The target was a bacterial carboxymuconolactone decarboxylase family protein.

Target sequence: MFSRDNLDWQSREIATVAALTSLDGVESQLRSHFGIALNTGLTATQLRALVTDLTARLGPGPGERAAASLDQVLAQRA

Starting minibinder sequence: NAKKLSKKERKRRRRQEKFVKLAIDALIDELESVPSPEEREEFYKNIKSTLGAMLRNARRKGNTKLAEVLEKGLRRVDEAYRELSQ

In silico complex, binder last:
Amino acid sequence: MFSRDNLDWQSREIATVAALTSLDGVESQLRSHFGIALNTGLTATQLRALVTDLTARLGPGPGERAAASLDQVLAQRA
Amino acid sequence: NAKKLSKKERKRRRRQEKFVKLAIDALIDELESVPSPEEREEFYKNIKSTLGAMLRNARRKGNTKLAEVLEKGLRRVDEAYRELSQ
């Protein structure tokens, strides 16, 4: 069931993931929010695109940490 | 105890600081868009948890400028939530 609340939560999770990606040391929260983002209907492809954009904005260090965190979440859910 | 950050690390920290300010703005904008009081409270708690974890991390690393940004951000989030709940 798709509702306006699900789409709104997708936007909220994108903003949250972006904030968490900016620092190392919060990977546990980052992984949790990648999971929530998937639960709200964001796809792995969309989240990889987000990580690519964040890498361009924040640099390869934060980007690689985010990609690894996303990989871990996707592997656990496969 | 002087913080001897490389030029590369200082540039990275400034980039991080600017991004965090924008992220806080985005989180507040999203909070203001939540029409349901129950969902708004849930998201408010999420923002506080997220920025709180980031603040603790910045303090552990001695990144006092980023900590100040996050402290101000938390105050801005609290103020926005209080106004929306009135």

All structures and effects described here came from computational prediction, and none was confirmed by experiment.

## Step 1: Asp25

With glutamate in place of the binder's Asp25, predicted affinity was essentially unchanged. Neither side chain made steady contact with the target from this first-helix position, so a longer acid probably had little to offer. Elsewhere, the binder's Met54 gained contact with target Leu20, without evident benefit. The mutation was not kept.

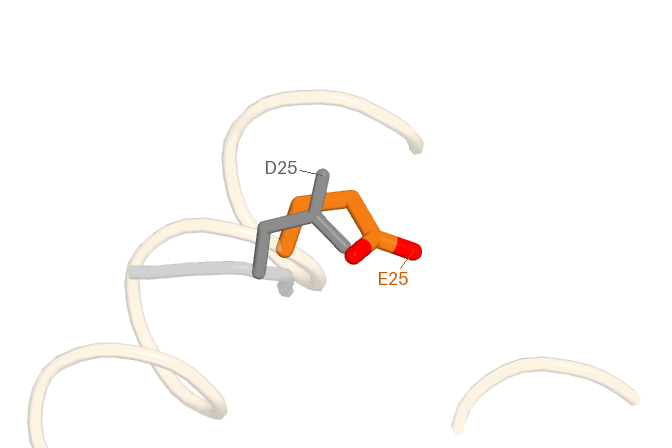
Glutamate in place of binder Asp25, with no target residue close enough to draw; in the close-ups, old side chains are gray, new ones orange and target residues blue. Dashes in these pictures mark polar contacts in a single prediction; the text counts only contacts that most of the models share.

## Step 2: Thr50

Tyrosine in place of Thr50 was predicted to be severely damaging. In the parent sequence, this small second-helix residue lay against target Thr16 and Leu20, whereas the variant could not be placed reliably on the target. A large aromatic ring may not have fitted where the two helices met so closely. Thr50 stayed.

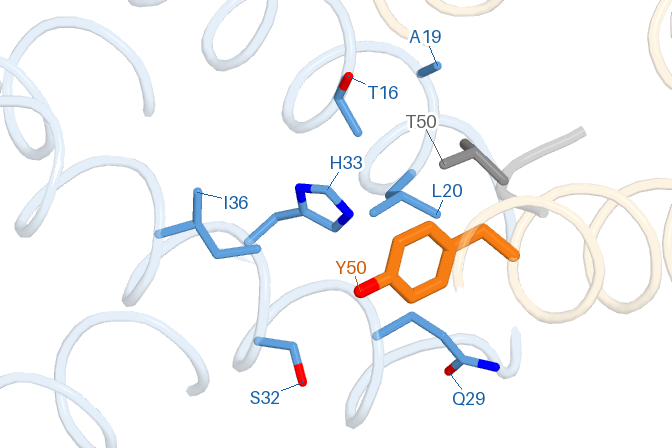
Tyrosine in place of binder Thr50, shown with target Thr16, Leu20, Gln29 and His33 among others.

## Step 3: Ala53

Predicted affinity was lower with arginine in place of Ala53. The alanine, in the binder's second helix, only grazed target Val26 and Gln29, and the arginine variant had no dependable binding arrangement. Those neighbours offered no negative charge to pair with a long, basic side chain, which may have counted against it. Alanine was retained.

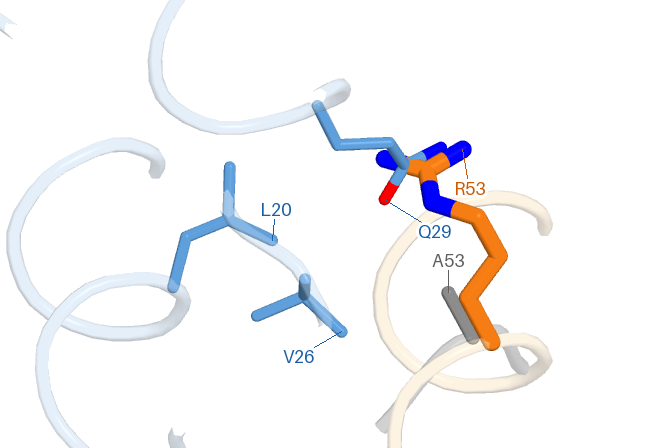
Arginine in place of binder Ala53, overlaid on the parent complex beside target Leu20, Val26 and Gln29.

## Step 4: Gln16

When histidine stood in place of Gln16, the modelled interface deteriorated. From the binder's first helix, glutamine had hydrogen-bonded to the backbone of target Ser22 and rested against Leu23. The variant's position on the target was uncertain, but a shorter, stiffer ring plausibly could not reproduce the reach of the flexible amide. The mutation was dropped.

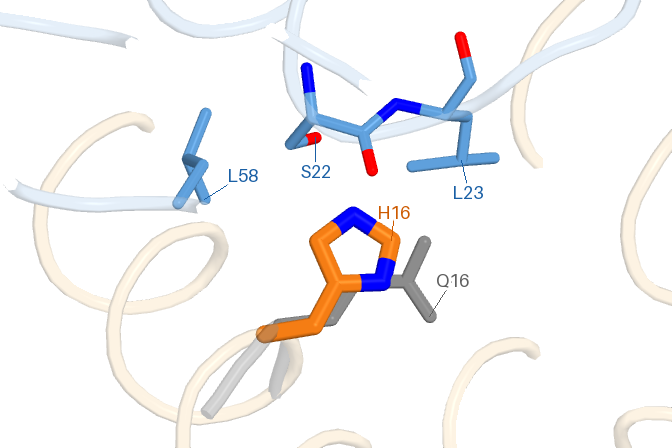
Histidine in place of binder Gln16, overlaid on the parent complex with target Ser22, Leu23 and Leu58.

## Step 5: Val20

Phenylalanine in place of Val20 was expected to reduce affinity. This first-helix valine made only glancing contact with target Ser22 and Leu23, and no trustworthy complex emerged with the ring present. The light contact evidently did not guarantee useful room for a larger hydrophobic group. The parent sequence stood.

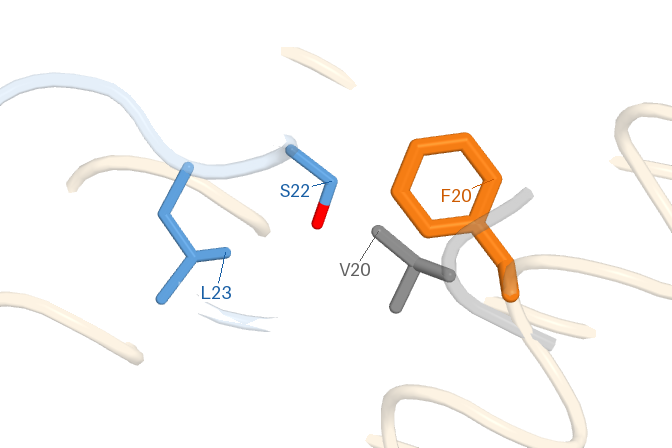
Phenylalanine in place of binder Val20, near target Ser22 and Leu23.

## Step 6: Phe19

Valine in place of Phe19 was predicted to be tolerated, with little net change. The first-helix phenylalanine had touched target Ala18, Ser22, Leu54, Arg57 and Leu58, while valine reached only Ala19. Binder Arg15, Ala23 and Leu27 also lost their packing against target Leu58, Ala19 and Ala15, respectively.

In exchange, binder Thr50 formed a hydrogen bond to target His33, and binder Met54 met target Leu20. These second-helix gains may have offset the losses, and the ring seemed less essential than its broad contact suggested. Phe19 nevertheless remained in the parent sequence.

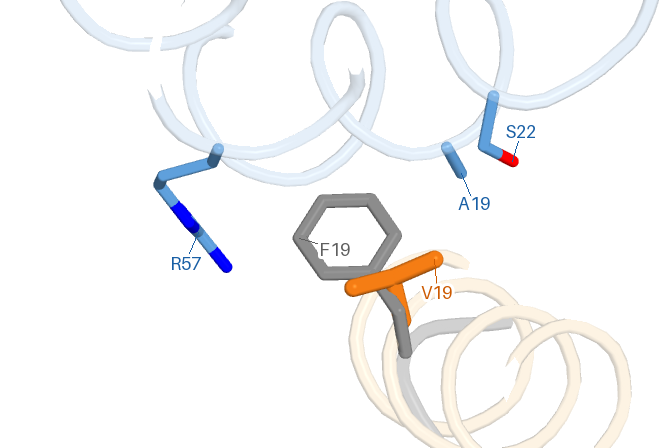
Valine in place of binder Phe19, with the parent overlaid on the variant complex beside target Ala19, Ser22 and Arg57.

## Step 7: Glu30 and Leu66

With aspartate in place of Glu30 and phenylalanine in place of Leu66, predicted affinity decreased sharply. Binder Glu30, in the first helix, had lain against target Ser11 and Arg12, and binder Leu66, in the third, against target Leu23. The double variant gave no reliable docking geometry. Either the acid's shorter reach or the ring's added bulk could have been responsible, and neither mutation was carried forward.

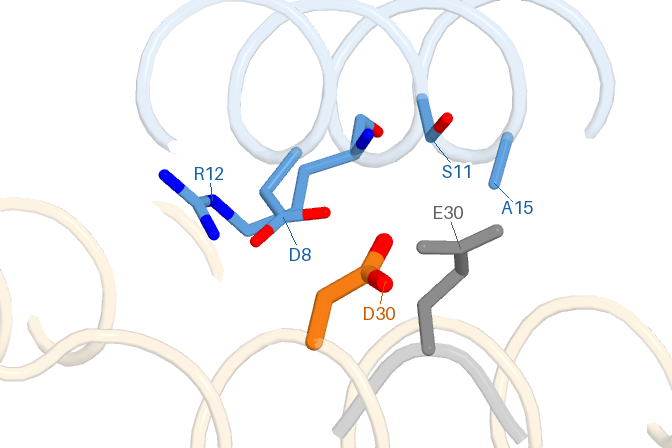
Aspartate in place of binder Glu30, with target Asp8, Ser11, Arg12 and Ala15.

## Step 8: Pro35

The modelled interface improved with asparagine in place of Pro35. This position lay in the loop between the binder's first two helices, and neither residue touched the target consistently, so the contacts did not explain the gain. Releasing proline's backbone constraint may have let the helices settle more favorably. The variant became the parent sequence.

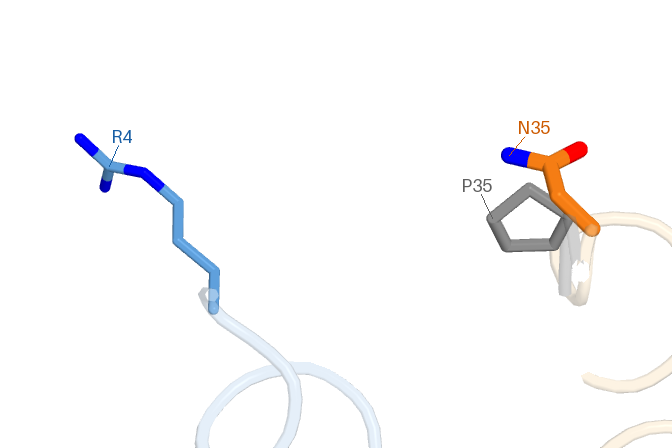
Asparagine in place of binder Pro35, with target Arg4.

## Step 9: Val20

Lysine in place of Val20 was expected to reduce affinity greatly. The valine had just brushed target Ser22 and Leu23, and with lysine the binder's placement became uncertain. Since phenylalanine had also fared poorly, the position appeared to suit a compact side chain, with charge beside a leucine perhaps adding a further cost. Val20 was kept.

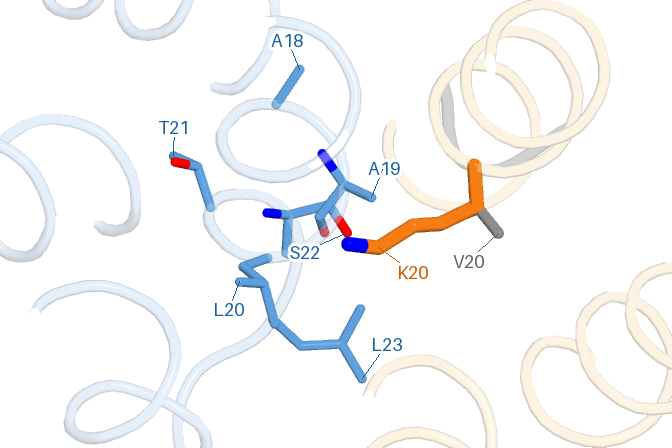
Lysine in place of binder Val20, overlaid on the parent complex with target residues Ala18 through Leu23.

## Step 10: Arg15 and Ser49

Serine in place of Arg15, together with tyrosine in place of Ser49, was predicted to be highly damaging. In the parent sequence, first-helix Arg15 rested on target Leu58, and second-helix Ser49 hydrogen-bonded to target Gln29. No convincing complex was obtained for the variant. The pair removed a long packing side chain at one site and enlarged a small polar one at another, but their effects could not be separated. Both were discarded.

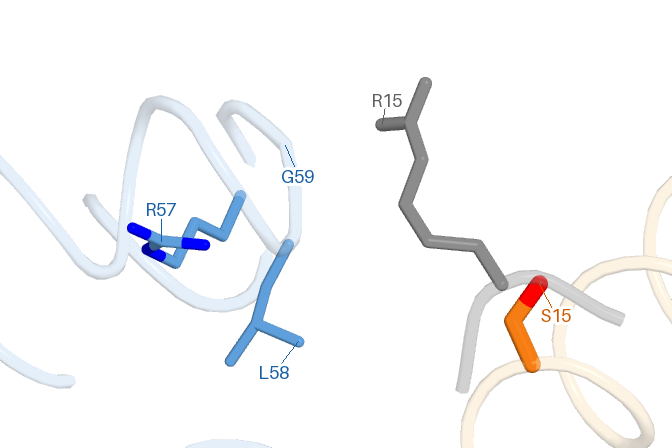
Serine in place of binder Arg15, with target Arg57, Leu58 and Gly59.

## Step 11: Asn57

Histidine in place of Asn57 was expected to enhance affinity. From the binder's second helix, asparagine had touched target Leu23 and hydrogen-bonded to the backbone of Asp24. Histidine preserved that bond, added another to the Asp24 side chain, and lay against Asp24 and Gly25.

A ring offering both polar atoms and a flat packing face seemed well suited to this target loop. The gain came even though binder Lys61 lost its salt bridge to target Asp24 in this model. His57 joined Asn35 in the parent sequence.

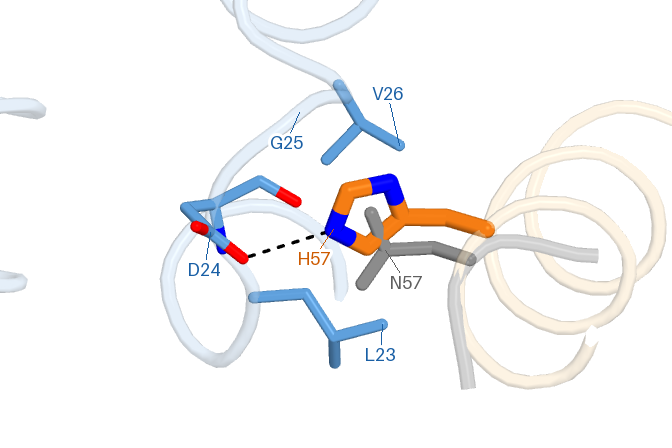
Histidine in place of binder Asn57, beside target Leu23, Asp24, Gly25 and Val26.

## Step 12: Glu39

Proline in place of Glu39 made the modelled interface deteriorate markedly. The second-helix glutamate had formed a salt bridge with target Arg12, although it also sat near the like-charged target Asp5. Proline made only faint contact with target Trp9 and Arg12, and binder Glu30 lost a hydrogen bond to target Ser11. The lost charge pairing, proline's constraint on the helix, or both probably outweighed any relief of repulsion. Glu39 stayed.

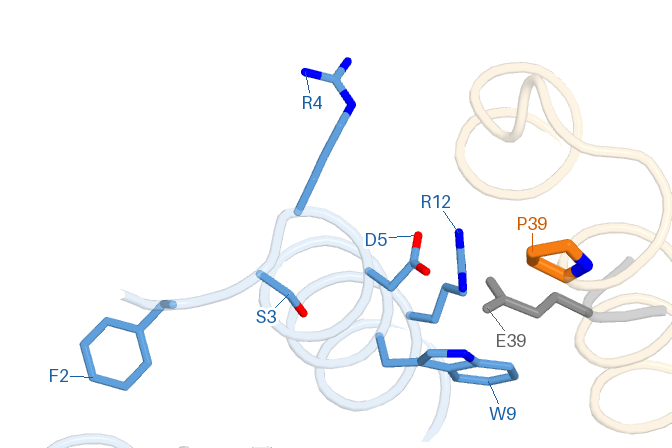
Proline in place of binder Glu39, with target Asp5, Trp9 and Arg12 among the residues drawn.

## Step 13: Met54

Predicted affinity was far lower with lysine in place of Met54. Methionine had extended from the binder's second helix onto a hydrophobic patch formed by target Ala19, Leu20 and Leu23. Lysine held no steady contact, and the binder adopted a different orientation. Although the two side chains were similar in length, burying a charge on this patch was presumably too costly. The mutation was rejected.

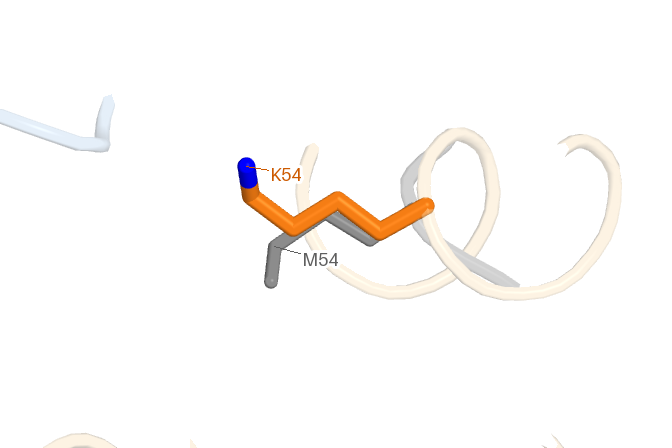
Lysine in place of binder Met54, with the parent overlaid on the variant complex and no target residue near enough to draw.

## Step 14: Ala53

With lysine in place of Ala53, predicted affinity decreased steeply. Both the alanine and the lysine packed against target Gln29, so the contacts alone did not account for the loss. Taken with the arginine result, it suggested that long, positively charged side chains were unsuitable here, whether through size or charge. Ala53 remained.

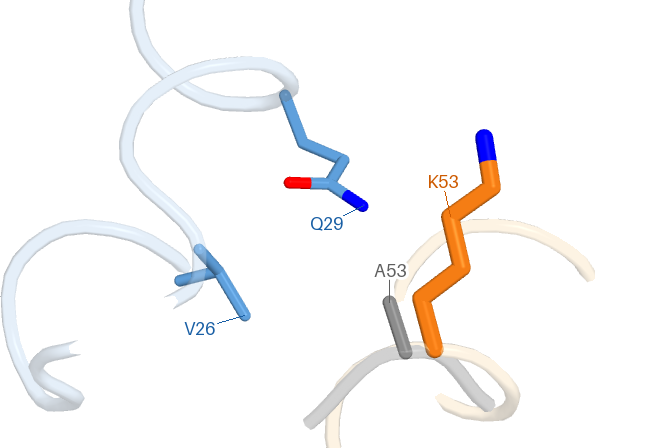
Lysine in place of binder Ala53, next to target Val26 and Gln29.

## Step 15: Phe43 and Ser49

Glutamine in place of Phe43 and asparagine in place of Ser49 were together predicted to be strongly advantageous. Both lay in the binder's second helix. Phenylalanine had touched target Trp9 and Arg12, whereas glutamine retained only Trp9. Ser49 had no steady contact in this parent sequence, and asparagine merely skimmed target Gln29.

The binder also shifted. Its Gln16, Phe19 and Ala26 gained packing against target Ser22, Ala19 and Arg12, respectively, while its Phe19, Ala23 and Leu27 lost contact with target Arg57, Ala19 and Ala15. The benefit may have come from this reseating, but neither mutation could be credited alone. Both entered the parent sequence.

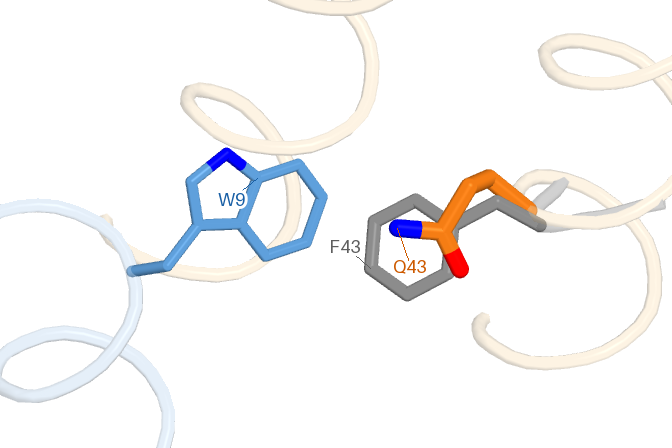
Glutamine in place of binder Phe43, with the parent overlaid on the variant complex beside target Trp9.

## Step 16: Met54 and Lys61

The modelled interface deteriorated substantially with phenylalanine in place of Met54 and histidine in place of Lys61, both in the binder's second helix. Phenylalanine touched the same target residues as methionine, Ala19, Leu20 and Leu23, but binder Thr50 lost contact with Leu20. Histidine replaced Lys61's salt bridge to target Asp24, present again in this parent sequence, with a hydrogen bond. A rigid ring disturbing the packing or the weaker charge pairing could each have contributed. Neither mutation was kept.

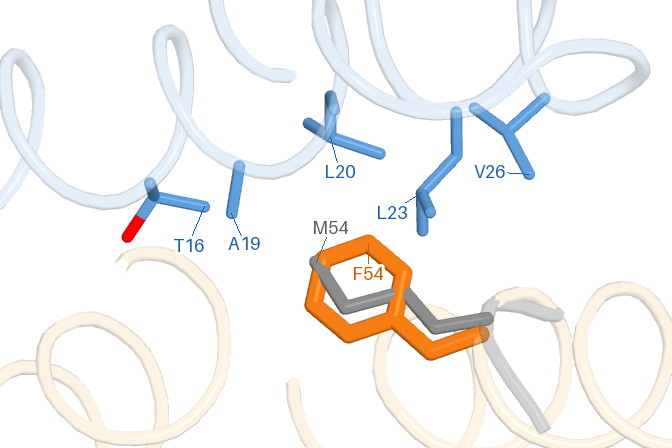
Phenylalanine in place of binder Met54, with target Thr16, Ala19, Leu20, Leu23 and Val26.

## The final design and the target's preferences

The best design came from step 15 and carried Asn35, Gln43, Asn49 and His57. Its predicted affinity was much higher than that of the starting sequence, and its interface was modelled with confidence.

Final sequence: NAKKLSKKERKRRRRQEKFVKLAIDALIDELESVNSPEEREEQYKNIKNTLGAMLRHARRKGNTKLAEVLEKGLRRVDEAYRELSQ

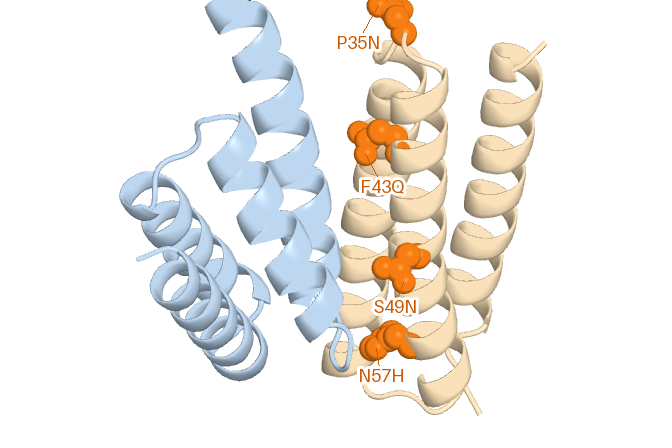
The whole final complex, with the target pale blue, the binder pale orange and side chains that differ from the start shown as orange spheres.

The predictions favored a flexible hydrophobic residue, binder Met54, on the target's Ala19, Leu20 and Leu23 patch, with small Thr50 alongside to touch target Leu20 and hydrogen-bond to His33. Target Asp24 was served by hydrogen-bonding and basic partners: His57, Arg60 and Lys61. On the first helix, Gln16 supplied an amide for the backbone of target Ser22, while Arg15 bonded to the backbone of target Arg57 and packed on Leu58. Phe19 covered the neighbouring surface, although valine was tolerated.

Around target Trp9 and Arg12, the final model relied on packing by binder Ala26, Asp29, Glu30, Val34 and Gln43. The predictions also favored asparagine over proline at loop position 35, and Gln43 with Asn49 as a pair. They argued against bulky or long side chains at binder positions 20, 50 and 53, histidine at 16, proline at 39, and lysine at 54 facing the hydrophobic patch.